The target is the putative glutamine amidotransferase MTH_191 from Methanothermobacter thermautotrophicus.

Target sequence: CGIAGVVYKDGKLHSVGADMTRMLHALQHRGPDSAGFAIYGGLGLEENDYLLNIEVKDKPGLLDMVKETVELVSPIGSDEVIPSVENHIIYRCRITLESFSQLKPLIMDIDSIDDVIVLNGSHSFEMIKDVGSVLEIADRYDTWSKKGTHAIGHTRFSTESIVDRYHAHPFQSYIIPDITVVHNGQITNYWKIREPLERKGHIFETNNDTECIVHYVADKLASGYSLEEALEQSVKDMDGPFSYIVGTPQGVGIAKDQLGLRPGVMAENDEVFAVASEEVSLREVMDTSEVEQISPGEVRVYEI

Starting nanobody, numbered sequentially along the chain: EVQLVESGGGLVQPGGSLRLSCAASGSIFSIYAMAWYRQAPGKGRELVAGISSGGSTSYADSVKGRFTISRDNAKNTLYLQMNSLRPEDTAVYYCAARIWGQTGYSDYWGQGTLVTVSS

All structures and binding outcomes here are computed predictions, and none has been measured.

## Design 1: CDR2 and CDR3

S52I+R98F+Y105T changed the binder's CDR2 and CDR3 loops. The starting nanobody, our first reference, could not be placed reliably on the target, so the old residues had no known partners. The variant was predicted to bind just as poorly, and its placement was also uncertain.

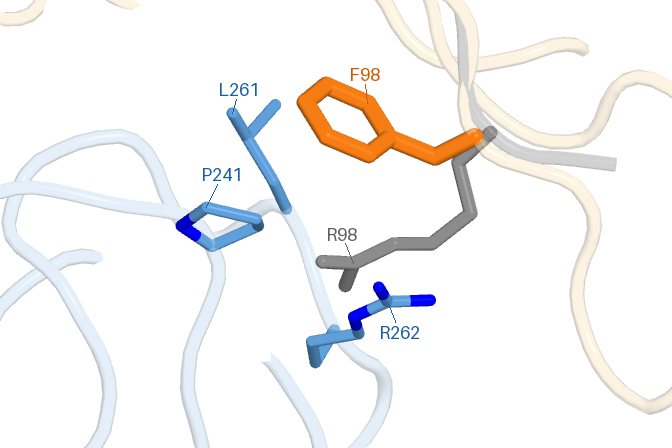
R98F near target P241, L261 and R262, with the old binder laid onto the new pose (old side chain gray, new one orange, target residues blue). These views use one predicted model apiece and draw its polar contacts as dashes; the text goes by what most predictions agree on, which may be fewer bonds.

## Design 2: Positions 52, 56 and 100

S52L+S56A+W100S removed two hydroxyls from CDR2 and a large ring from CDR3, none with assignable contacts. The change did not alter the poor predicted affinity, and no clear binding mode emerged.

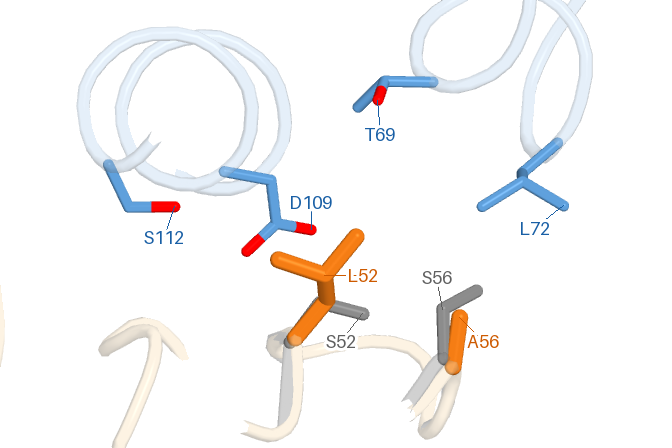
S52L and S56A near target T69, L72, D109 and S112, with the old binder overlaid on the new pose.

## Design 3: Positions 99, 101 and 106

I99T+G101E+S106F put a hydroxyl, a charge and a ring at CDR3 positions whose partners were unknown. As a variant of the reference, it was predicted to be an equally poor binder, still without a dependable position on the target.

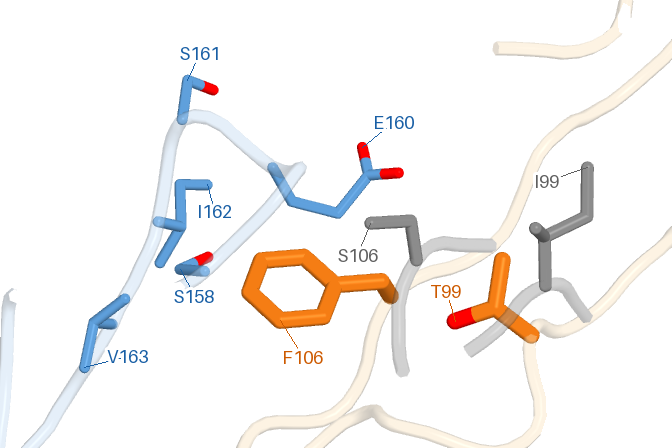
S106F and I99T near target S158, E160, I162 and V163, with the old binder overlaid on the new pose.

## Design 4: Positions 101 and 106

G101Y+S106T enlarged two small CDR3 residues with no established contacts. With these substitutions, the modelled complex was no different in strength and remained ill defined. The starting nanobody stayed the reference.

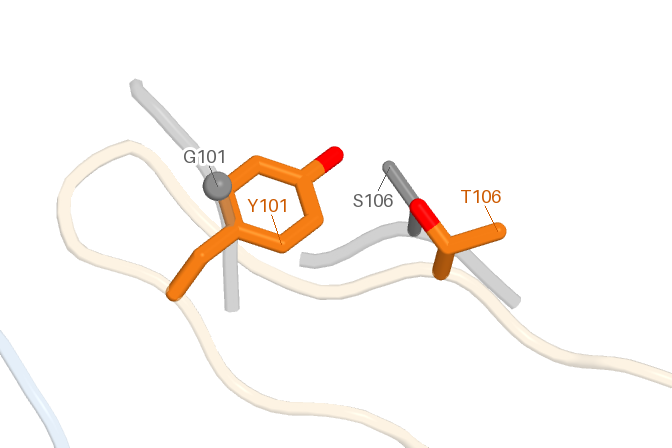
G101Y and S106T, with no target residue close enough to draw.

## Design 5: Positions 96, 101 and 106

A96T+G101E+S106F combined two substitutions from design 3 with one at the base of CDR3, where contacts were likewise unknown. This variant was predicted to bind more strongly, and it became the reference.

The binder could now be placed, yet none of the new residues touched the target consistently. An effect on loop shape is possible, but the contacts do not explain the gain.

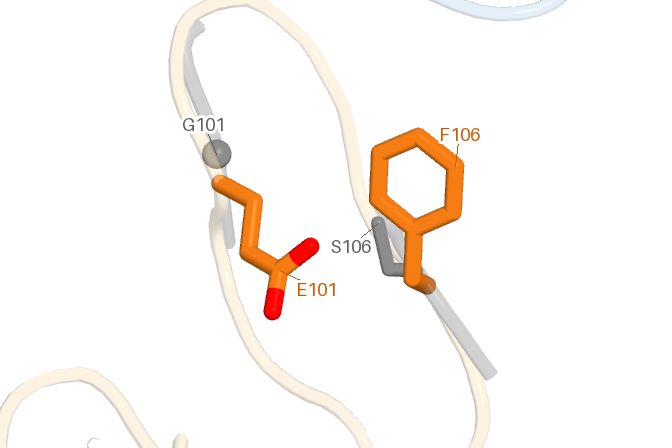
S106F and G101E, with no target residue within drawing range.

## Design 6: Position 58 and CDR3

Next came S58D+T96A+E101T+Q102H+T103S. In CDR2, S58 had only grazed target S223 and Y225. In CDR3, Q102 had brushed target H123, and T103 had lightly touched H123, S124, P249 and Q250. Binder T96 and E101 had no lasting contacts. Together, the changes increased predicted affinity, and all were carried forward.

The binder shifted on the target. D58 formed a salt bridge with target K220 and both hydrogen-bonded to and rested against Y225. H102 hydrogen-bonded to target Y50 and nestled against Y50, H123 and P177. T101 and S103 made only glancing contacts, and A96 no steady ones. Elsewhere, the binder's I51 backbone and R98 gained hydrogen bonds to the target backbone at S223 and G224, respectively.

An acid suits a neighboring lysine, and histidine offers both a flat face and hydrogen-bonding atoms. D58 and H102 are therefore plausible contributors, though neither was tested alone.

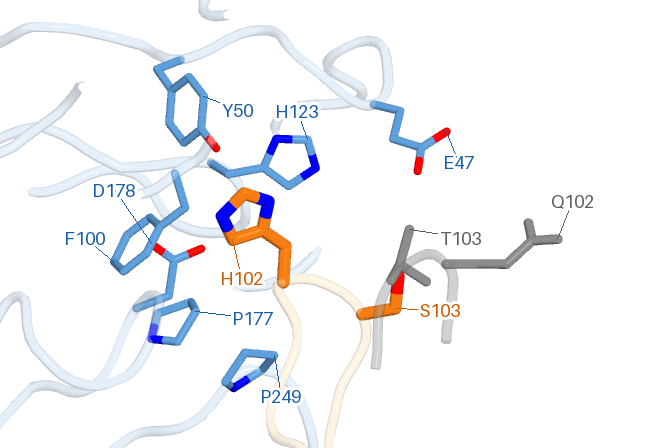
Q102H and T103S near target Y50, H123, P177 and P249, with the old binder overlaid on the new pose.

## Design 7: Positions 31, 58 and 106

I31S+D58N+F106S replaced the aspartate that engaged target K220 and Y225, along with two hydrophobic residues lacking stable target contacts. The variant was predicted to be a weaker binder than the reference and was dropped.

N58 hydrogen-bonded to target K220 and S223 and still lay against Y225, but the salt bridge and the hydrogen bond to Y225 were gone. Asparagine has roughly the shape of aspartate without the charge, so lost electrostatic attraction is a likely cause, although the other substitutions may have mattered.

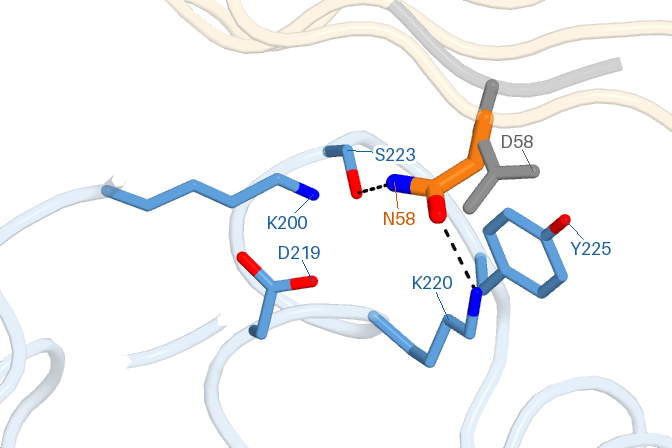
D58N among target K200, D219, K220, S223 and Y225.

## Design 8: Positions 31, 35 and 58

I31S+A35S+D58N repeated two of those substitutions and added one at CDR1 residue A35, which had skimmed target G224. When these were introduced, the predicted complex was weaker, and the reference stood.

Again N58 made hydrogen bonds in place of the salt bridge, while S35 only brushed target S223 and G224. Framework residues Y37 and L47 gained hydrogen bonds, but binder R98 lost its contacts with target G224, S226 and E229. The result fits a preference for negative charge at position 58, with the caveat that I31S accompanied D58N both times.

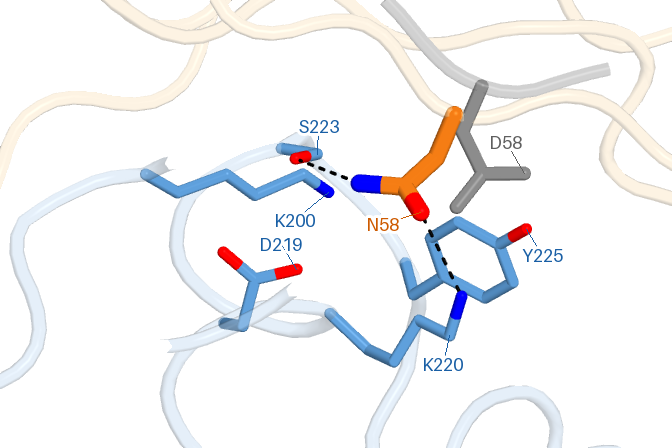
D58N beside target K220, S223 and Y225, with K200 and D219 also shown.

## Design 9: Position 33

A33Q lengthened a CDR1 side chain that had lightly touched the target stretch from L221 to G224. The variant was predicted to bind far less strongly and was discarded.

It could no longer be placed with confidence. Glutamine's long, polar side chain may have been hard to fit, or to supply with hydrogen bonds, so close to the target.

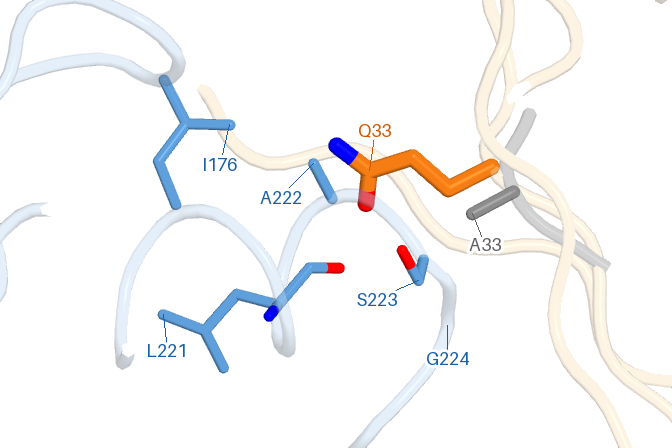
A33Q near target I176, L221, A222, S223 and G224.

## Design 10: Position 56

S56N altered a CDR2 serine that just reached target K200. The change left predicted affinity about the same and was not kept.

N56 merely grazed target K200 and S223, suggesting a peripheral position. Meanwhile, binder H102 traded its hydrogen bond to target Y50 and its packing on P177 for new interactions with E47 and H123.

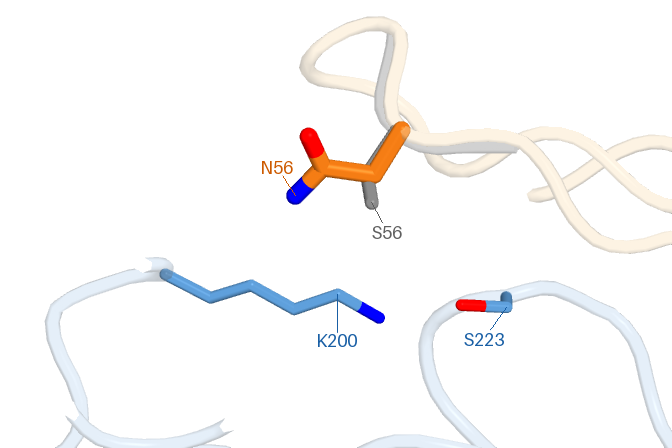
S56N next to target K200 and S223.

## Design 11: Positions 28, 35 and 100

I28T+A35S+W100F spanned CDR1 and CDR3. Binder W100 had lain against target I176, I179, L221 and T248, a largely hydrophobic patch. A35 had skimmed target G224, and I28 had no regular partner. This variant was predicted to be a stronger binder and became the reference.

Binder F100 kept target I176 and L221 but exchanged I179 and T248 for P177 and A222. S35 touched the target only lightly, and T28 made no consistent contact. Binder Y37 and the T57 backbone gained hydrogen bonds to target G224 and K200, respectively, and S52 settled against A222. In return, binder I51 lost its backbone bond, and R98 lost its packing on target S226 and its salt bridge to E229.

The smaller ring may have let the binder seat more favorably, though the three substitutions cannot be separated.

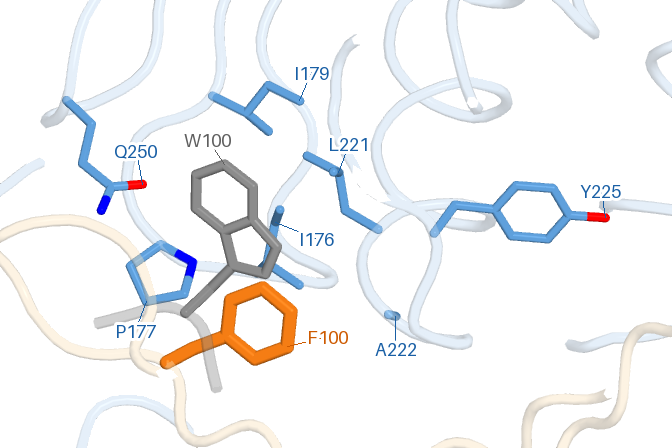
W100F against target I176, P177, I179, L221 and A222.

## Design 12: Positions 100 and 102

F100M+H102F replaced the binder's ring on the hydrophobic patch and the histidine that hydrogen-bonded to target Y50 and the E47 backbone. With both introduced, the modelled complex was about as tight as before, so the reference was unchanged.

M100 retained only target I176 and L221. F102 gave up the hydrogen bonds but packed more broadly, against Y50, H123, P177, D178 and the target's own F100. Either both substitutions were tolerated, or a gain from one offset a loss from the other.

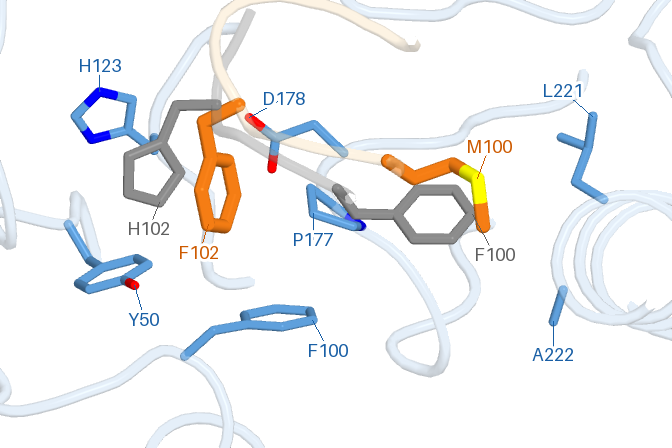
Binder H102F and F100M near target Y50, F100, H123, P177, D178 and L221.

## Design 13: Positions 100 and 107

F100W+D107Q restored tryptophan where phenylalanine had touched target I176, P177, L221 and A222, and neutralized a CDR3 aspartate with no persistent contact. The variant was computed to bind less strongly and was set aside.

W100 returned to target I176, I179, L221 and T248, and the contacts that binder Y37, S52 and T57 had gained in design 11 disappeared. This reversal supports the idea that phenylalanine fits better, although D107Q could share responsibility.

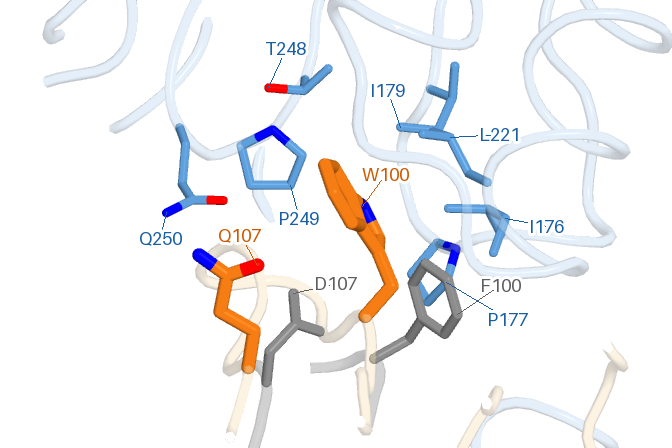
F100W and D107Q, with target I176, P177, I179, L221 and T248.

## Design 14: Position 33 again

A33I put a branched hydrophobic residue where alanine now just touched target A222. The change made little difference to predicted affinity and was not retained.

I33 packed against target A222 and S223, while binder S52 lost its packing on A222, perhaps an even trade. Size alone thus seems unlikely to explain the A33Q result. Polarity or shape may matter more, though the two were tested on different references.

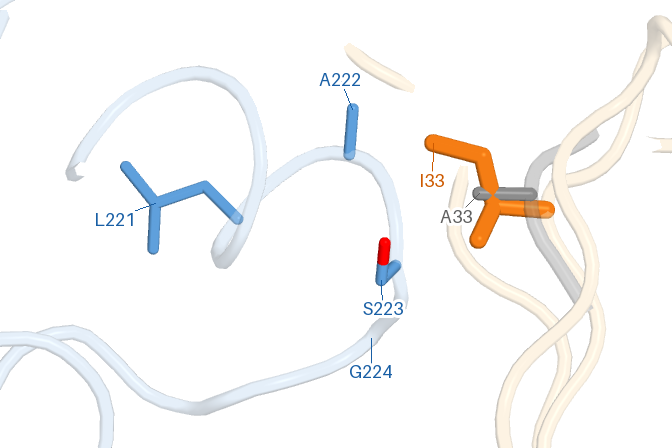
A33I beside target L221, A222, S223 and G224.

## Design 15: Position 27

S27F placed an aromatic ring at a CDR1 position with no sustained target contact. Relative to the reference, it was predicted to be a weaker binder and was not kept.

F27 did not engage the target either. Binder Y37, S52 and T57 lost contacts while I51 and R98 gained some, but the contacts do not reveal how this substitution caused that rearrangement.

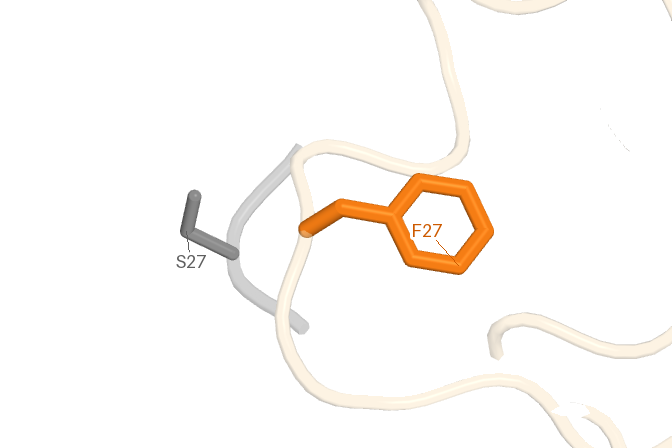
S27F with the old binder overlaid on the new pose and no target residue near enough to draw.

## The best design

Design 11 was the best overall, with far better predicted binding than the starting nanobody and an interface modelled with moderate confidence. It carried I28T+A35S+S58D+W100F+G101T+Q102H+T103S+S106F.

Final sequence: EVQLVESGGGLVQPGGSLRLSCAASGSTFSIYAMSWYRQAPGKGRELVAGISSGGSTDYADSVKGRFTISRDNAKNTLYLQMNSLRPEDTAVYYCAARIFTHSGYFDYWGQGTLVTVSS

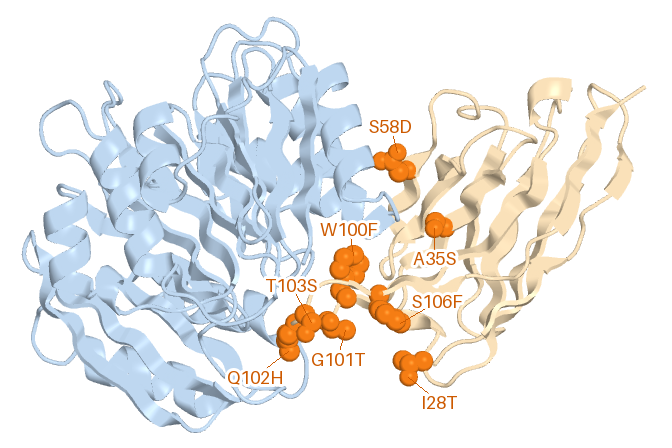
The final complex, with the target pale blue, the binder pale orange and side chains that differ from the start as orange spheres.

## What this target wants

The predictions favor an acidic side chain at binder position 58. In the final model, D58 formed salt bridges with target K200 and K220 and a hydrogen bond with Y225, despite the like charge of nearby D219. At position 100 they favor a medium-sized hydrophobic residue, such as phenylalanine, against target I176, P177, L221 and A222. At 102, a ring appears to suit target Y50 and H123: histidine added hydrogen bonds, while phenylalanine paired with M100 did about as well.

Unchanged binder residues completed the modelled interface. R98 hydrogen-bonded to the target backbone at L221, G224 and Y225, and framework Y37 to G224 and E229. L47 rested on target Y225 and S52 on A222, while the T57 and Y105 backbones bonded to target K200 and Q250, respectively. These are sensible to preserve, though none was varied in this binding mode.

The predictions argue most clearly against glutamine at 33, where alanine or isoleucine served, and also against phenylalanine at 27. They disfavor asparagine at 58 and tryptophan at 100 as well, though that evidence came only from combined substitutions.